The glycine cleavage system H protein is a small carrier whose lipoyl arm shuttles intermediates between the enzymes that break down glycine. The site considered here was a patch of strands and loops, where exposed hydrophobic side chains lay among acidic ones.

Target sequence: MNTPKELRYTKEHEWVRVEGENVRIGITDYAQSELGDIVFVELPEVGAEVTANEPFGSVESVKTVSELYAPISGTVVEVNEALNDHPEYVNESPYDKAWMIVVKPNDLSEIDNLLTAEQYEAMINEG

Starting minibinder, 84 residues: SNLFEIIKDKLTDFLKKLYNYFGNKKSKPRKEKNRILKEAEKKGGKKFLSKDNKKIIKFLDKLMKILTPIIAIVRIILQAVVAL

Backbone model:
Amino acid sequence: MNTPKELRYTKEHEWVRVEGENVRIGITDYAQSELGDIVFVELPEVGAEVTANEPFGSVESVKTVSELYAPISGTVVEVNEALNDHPEYVNESPYDKAWMIVVKPNDLSEIDNLLTAEQYEAMINEG
Amino acid sequence: SNLFEIIKDKLTDFLKKLYNYFGNKKSKPRKEKNRILKEAEKKGGKKFLSKDNKKIIKFLDKLMKILTPIIAIVRIILQAVVAL
Repeated sequence: MNTPKELRYTKEHEWVRVEGENVRIGITDYAQSELGDIVFVELPEVGAEVTANEPFGSVESVKTVSELYAPISGTVVEVNEALNDHPEYVNESPYDKAWMIVVKPNDLSEIDNLLTAEQYEAMINEG
Repeated sequence: SNLFEIIKDKLTDFLKKLYNYFGNKKSKPRKEKNRILKEAEKKGGKKFLSKDNKKIIKFLDKLMKILTPIIAIVRIILQAVVAL
């Protein structure tokens, strides 16, 4: 499983990349492997408010439907519209093509509450 | 590969695209309804919905109600085909 060292992670398998004042969010390589083939992704609109640990959207695979949980509270400033027509990017390129939203956080220090790559890897390997 | 596998693969790909198509068709009305309701919330609640916005919400609800069973049926067929 690929778990980039520079990212932060949630217990719900979202990754977070800090980009200046903003954060980019998607799901991990582990999450997409467990879900299977992704067939639909629903994301919020630009301007939407998201709240830490609450759903901001969903992913649907052949097997199941899963909610996406916000790692941090803030305002959505970008949405990856390519996922509307290419939900398979979540399987193929979870950290590059399949970023989901960019959020301007209310408080960037909330990032310190998230798991490091090492903590996340330890969590998924405990089974 | 044999003809069965080719047909199964093409049917699977079609059903995945069909699911995605109807998912997007339902998602847009849901987002529009949520936007309208959020605007009313900023003004103090649903009592601030205009007559026109109430009509739009009714139409969006009807559209989503029609699309929901279509999406469910496509999913069931997709799962069945994948299991072959």

All structures and outcomes described here were computed rather than measured. On the target, V39, F40 and V62 offered nonpolar surface, bordered by D37, E42, E45 and E60. The binder's first helix ran across V39 and F40 toward E45, while its second met E60 and the V62 loop. Each mutant was built from and compared with the best design so far, called the reference.

Predicted binding under N20->D/R30->N was severely impaired. In the first helix, N20 had hydrogen-bonded to the target backbone at V39 and N84, and R30 had formed a salt bridge with target E42. The mutant could not be placed reliably. Adding negative charge and removing positive charge probably suited this acidic surface poorly, though the effects were not separated.

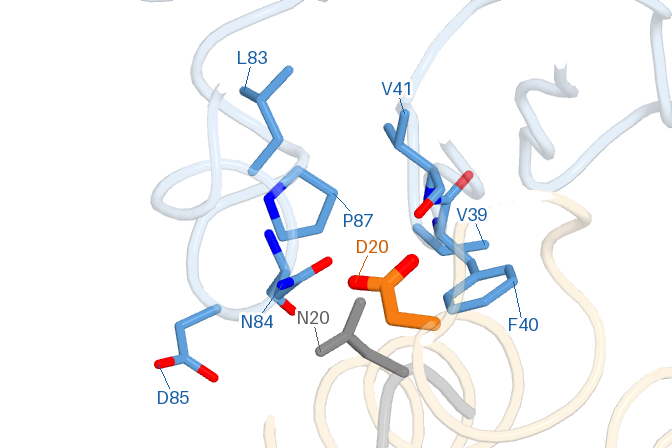
N20->D overlaid on the reference pose, with the old side chain gray, the new one orange and target residues, including V39, N84 and P87, blue. Only one of the repeated predictions is pictured each time, with dashes for its possible hydrogen bonds; a bond that most other predictions lack is treated as absent in the text.

For V82->L, the predicted outcome was a large loss of affinity. Leucine still touched target V62 from the second helix, as valine had, but binder R75 lost its salt bridge to target E60. The extra bulk may have disturbed the seating of that helix.

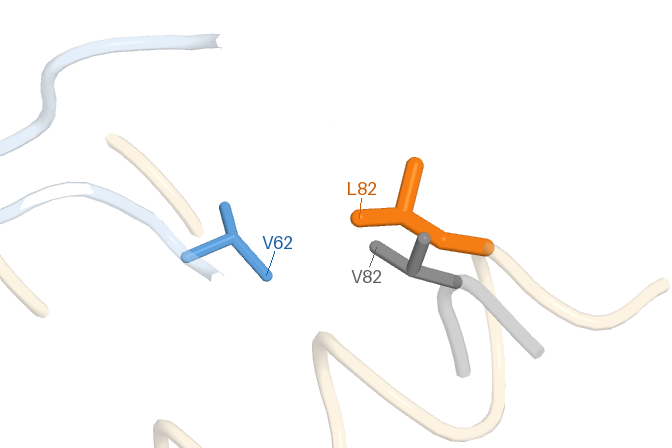
V82->L beside target V62.

In the K16->Q mutant, modelled recognition of the target was far poorer than in the reference. K16, in the first helix, had rested against target D37 and V39 and paired with the D37 carboxylate. Glutamine is polar but uncharged, so the lost ion pair may explain why no dependable complex emerged.

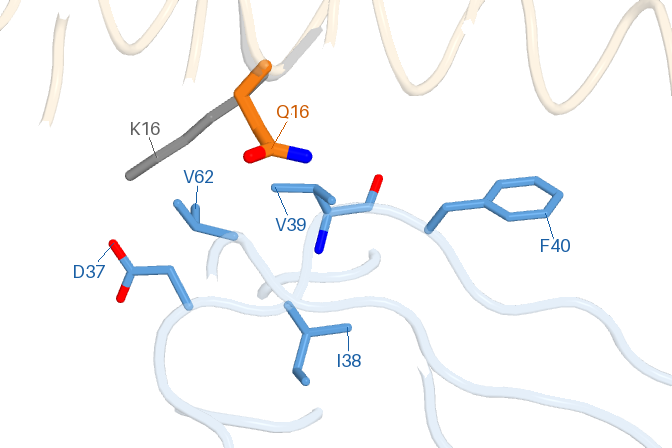
K16->Q overlaid on the reference pose near target D37 and V39.

When binding was computed for R30->K, the result was approximate parity with the reference. Lysine lay against target E42 and preserved the salt bridge, suggesting that either long cation could serve here. The substitution was not carried forward.

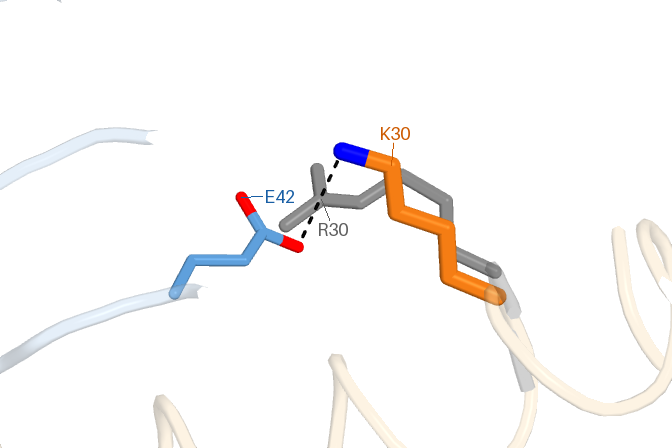
R30->K beside target E42.

Relative to the reference, K16->R/N20->D sharply lowered predicted affinity, and the binding mode became uncertain. Arginine kept the charge that had paired with target D37, but aspartate lacks the amide with which N20 could donate hydrogen bonds to the target backbone. Either substitution could have been responsible.

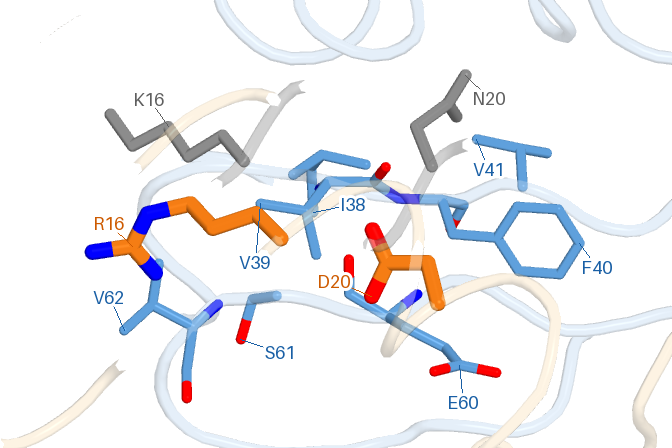
K16->R/N20->D overlaid on the reference pose near target V39, F40 and E60.

Predicted affinity for Y19->H/N24->Q fell steeply. Both original residues had contacted target F40 from the first helix, with Y19 also hydrogen-bonding to target E60 and N24 to the N84 backbone. No convincing arrangement was found, perhaps because a shorter ring and a longer amide misplaced the polar groups.

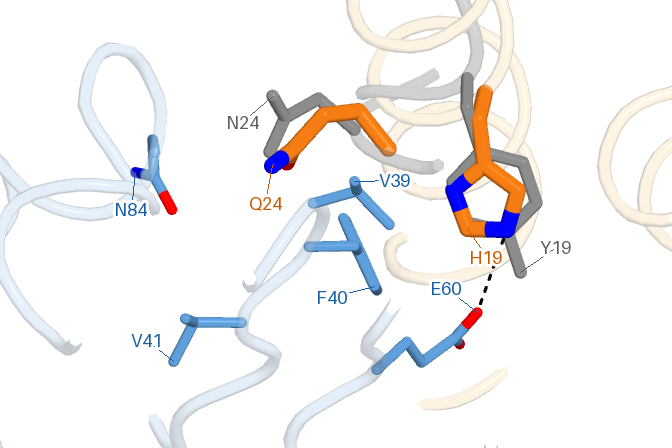
Y19->H/N24->Q with target F40, E60 and N84.

Modelled binding under Y19->L/R75->A was greatly weakened. From the second helix, R75 had paired with target E60 and hydrogen-bonded to the backbone of S61, V62 and T64. Neither replacement could offer E60 a polar partner, a plausible reason why the mutant found no clear position.

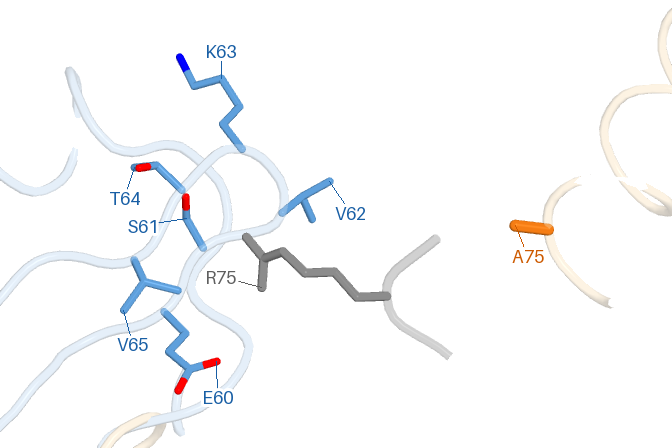
R75->A overlaid on the reference pose near target E60, S61, V62 and T64.

For Y19->F, the prediction was a large loss of affinity, with no well-defined complex. Phenylalanine retained the ring that had covered target V39 and F40 and lacked only the hydroxyl. This pointed to the hydrogen bond with target E60 as an important part of tyrosine's role.

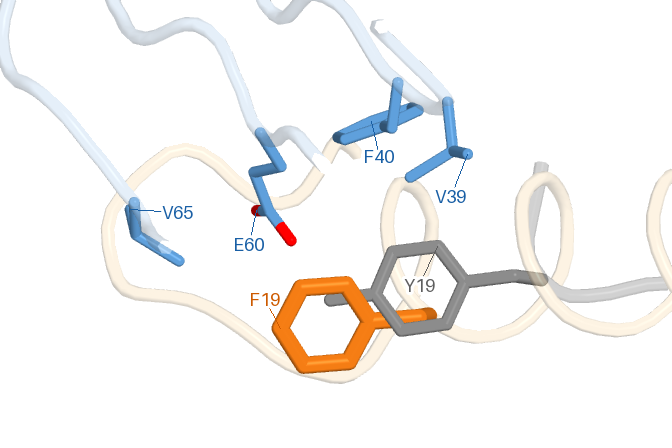
Y19->F overlaid on the reference pose near target V39, F40 and E60.

In the N24->M/Q79->M mutant, predicted recognition was much poorer than in the reference. The original amides, one on each helix, had hydrogen-bonded to the target backbone at N84 and V62. Methionine's nonpolar surface apparently could not compensate for their combined loss, and the binder's placement was unresolved.

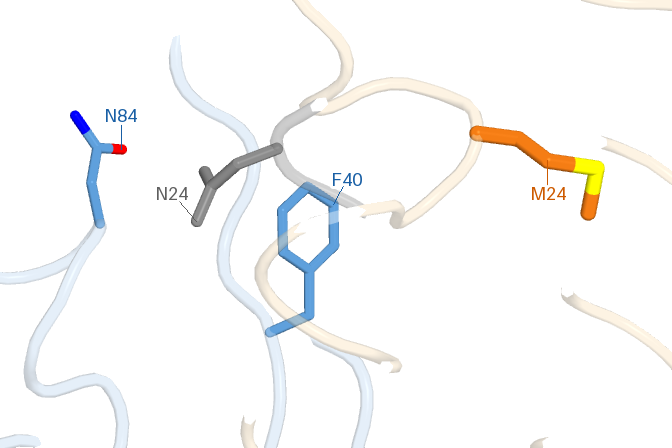
N24->M overlaid on the reference pose near target F40 and N84.

Binding computed for Y19->V/S27->A showed a heavy loss against the reference. These smaller side chains lacked the hydroxyls that had reached target E60 and E42 from the first helix. Valine also offered less surface to target V39 and F40, but without a reliable complex these explanations remained tentative.

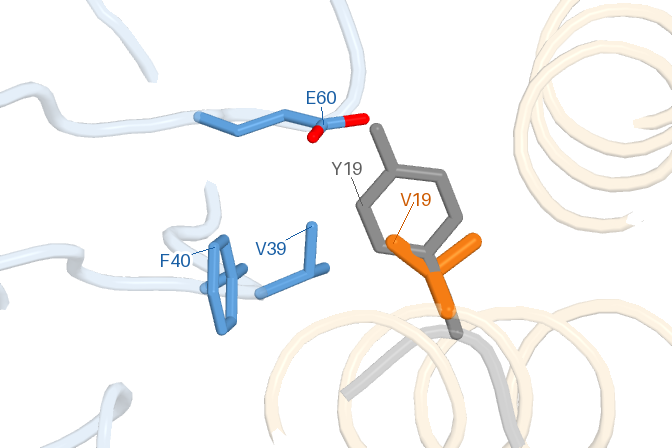
Y19->V with target V39, F40 and E60.

With the reference as baseline, Y19->R greatly reduced expected affinity. Arginine could in principle have paired with target E60, yet no settled binding mode appeared. A flexible cation seemed a poor replacement for a rigid ring that lay over hydrophobic residues while presenting a hydroxyl.

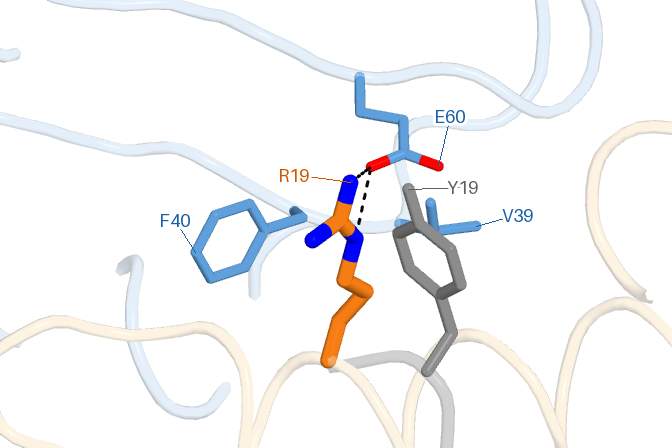
Y19->R with target V39, F40 and E60.

Predicted affinity for K16->R/K31->R dropped sharply. K16 had paired with target D37, while K31, farther along the first helix, had touched target E45 and hydrogen-bonded to the L43 backbone. Charge was conserved, yet placement became unreliable, so the broader guanidinium group may have fitted badly at one or both positions.

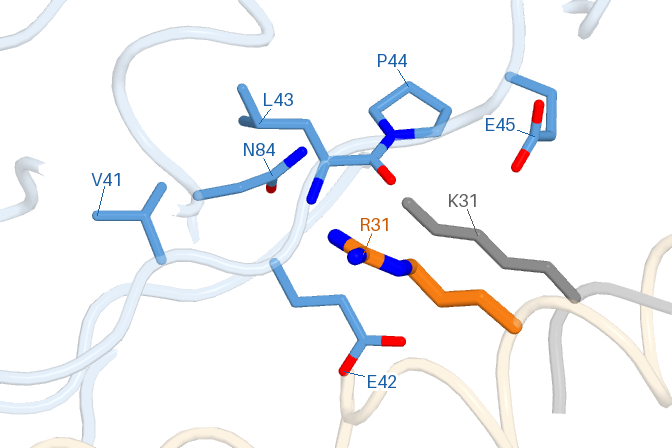
K31->R overlaid on the reference pose near target L43 and E45.

Binding under R30->G was predicted to be severely impaired, and no trustworthy complex remained. Glycine removed the side chain that had paired with target E42 and may also have loosened the helix. Lysine, tolerated earlier, had avoided both problems.

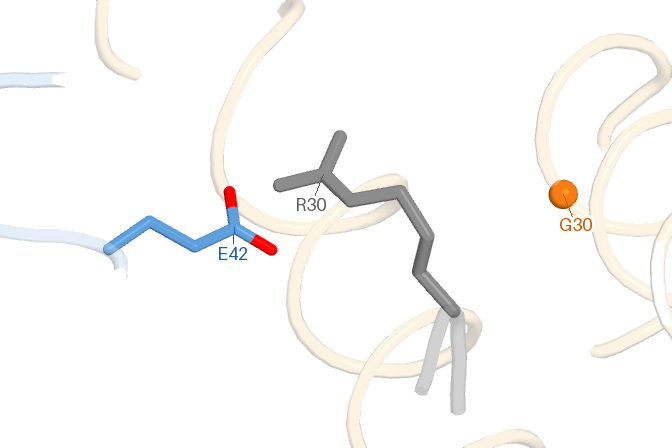
R30->G overlaid on the reference pose near target E42.

For K16->R/R75->M, the computed outcome was a large loss of affinity, with the binder's position left in doubt. Methionine could not reproduce the polar contacts of R75 with target E60 and the adjoining backbone. However, K16->R, facing target D37, was never tested alone and may have contributed.

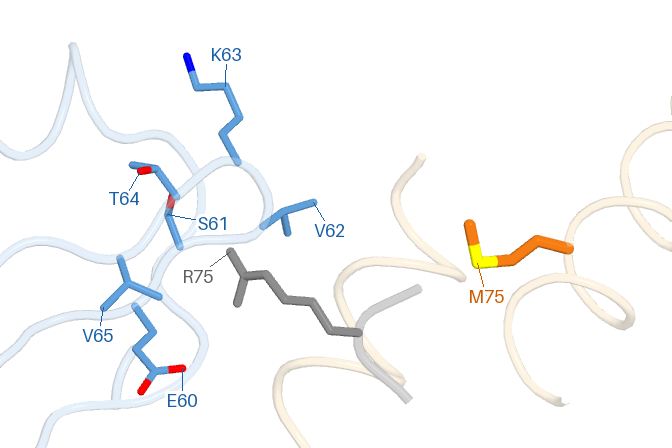
R75->M overlaid on the reference pose near target E60, S61, V62 and T64.

In the G23->R mutant, predicted recognition was improved over the reference. Glycine, in the first helix, had only grazed target F40, whereas arginine lay against F40 and E60 and formed salt bridges with E42 and E60. It probably filled vacant space with a side chain suited to both the aromatic ring and the neighbouring acids.

Nearby, binder S27 gained contact with target F40, and binder R35 met target E45 in a salt bridge. Binder Y19 lost its contact with F40, and R75 its hydrogen bond to the target V62 backbone. This mutant became the reference.

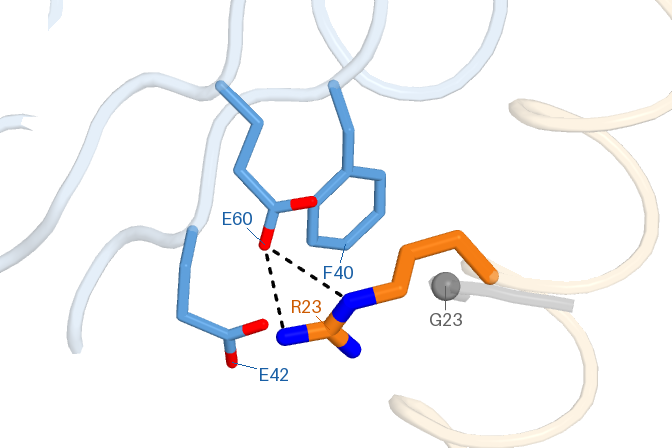
G23->R with target F40, E42 and E60.

When binding was modelled for Y19->I/R23->K, the result was a large loss relative to the new reference. Isoleucine still touched target V39 but could not hydrogen-bond to E60, and lysine kept target F40 and E60 as partners but lost E42. The binder shifted, separating its S27 from target F40 and its R35 from target E45. Preserving hydrophobicity and charge was apparently not enough.

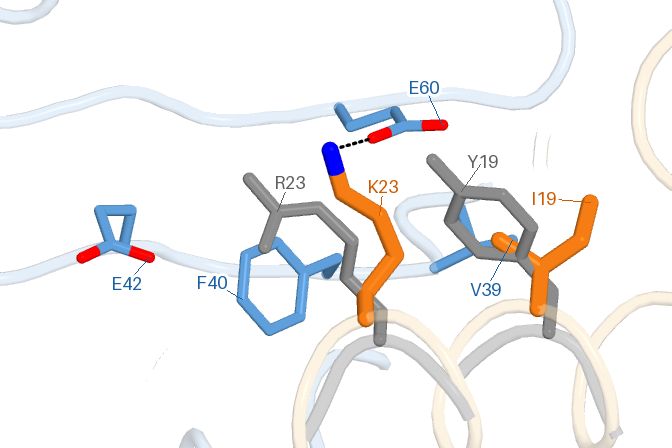
Y19->I/R23->K with target V39, F40, E42 and E60.

Against the reference, N20->S/R35->M strongly lowered predicted affinity and left no credible binding mode. Serine was probably too short to span the target backbone at V39 and N84 as asparagine had, and methionine could not form a salt bridge with target E45. Their separate costs were unknown.

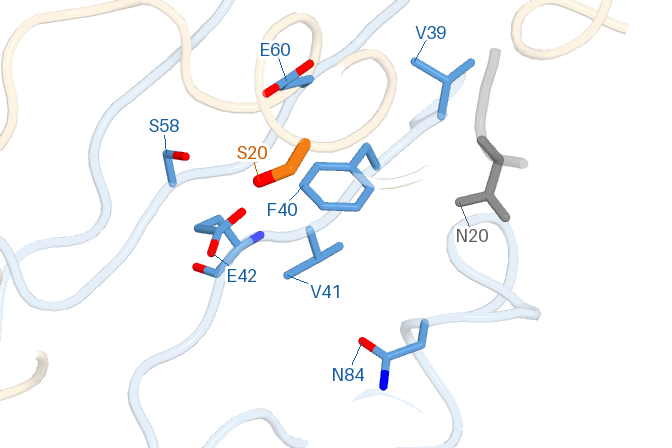
N20->S overlaid on the reference pose near target V39 and N84.

Predicted affinity for P29->A/I56->L went up, and both substitutions were kept. Neither position, in the first and second helix respectively, touched the target consistently before or after. Binder R35 and V82 lost their close packing with target E45 and V62, so the contacts did not explain the gain. Replacing proline may have steadied the first helix, but that effect was not isolated.

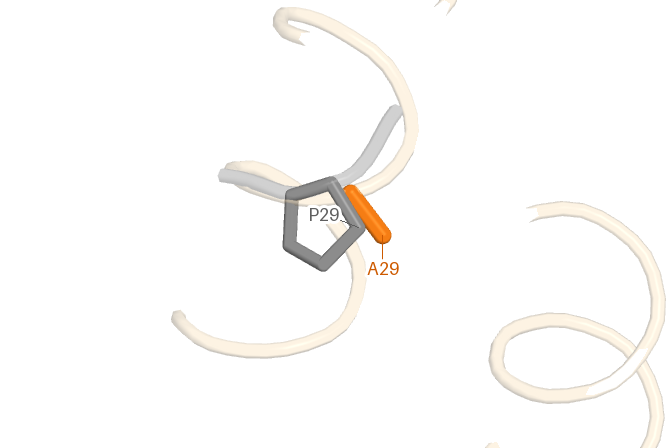
P29->A, with no target residue close enough to be drawn.

The best design overall carried G23->R/P29->A/I56->L, and its interface was predicted with confidence.

Final sequence: SNLFEIIKDKLTDFLKKLYNYFRNKKSKARKEKNRILKEAEKKGGKKFLSKDNKKLIKFLDKLMKILTPIIAIVRIILQAVVAL

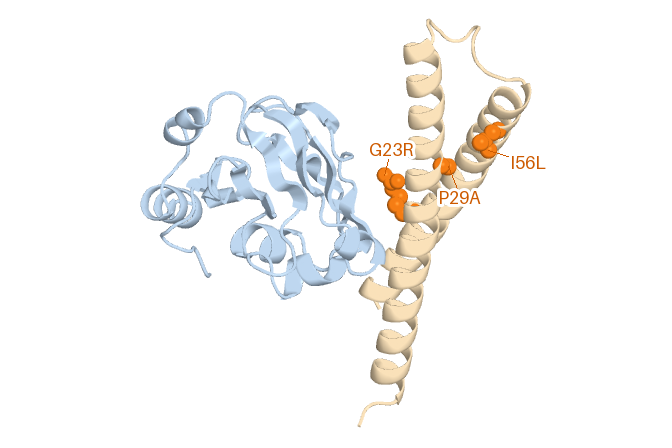
The final complex, with the target pale blue, the binder pale orange and the side chains introduced by G23->R/P29->A/I56->L as orange spheres.

The predictions favored a binder that covered the target's hydrophobic patch while meeting its acids and exposed backbone with precisely placed polar groups. On the first helix, this meant lysine at 16 for target D37, tyrosine at 19 for V39 and E60, and arginine at 23 for F40, E42 and E60. Binder N20, N24 and K31 hydrogen-bonded to the target backbone, and S27 offered a hydroxyl to target E42. Position 30 accepted arginine or lysine, although its salt bridge was not among the final contacts. On the second helix, R75 engaged target E60 and the nearby backbone, while L78 and Q79 lay against target V62.

The predictions disfavored removing the hydroxyl at binder position 19, neutralizing 16, placing glycine at 30 or enlarging 82 to leucine. Paired substitutions that put aspartate at 20 or traded polar contacts for nonpolar side chains also fared badly. Positive charge was favored where its shape and reach fitted the site, and positions away from the interface also influenced predicted binding.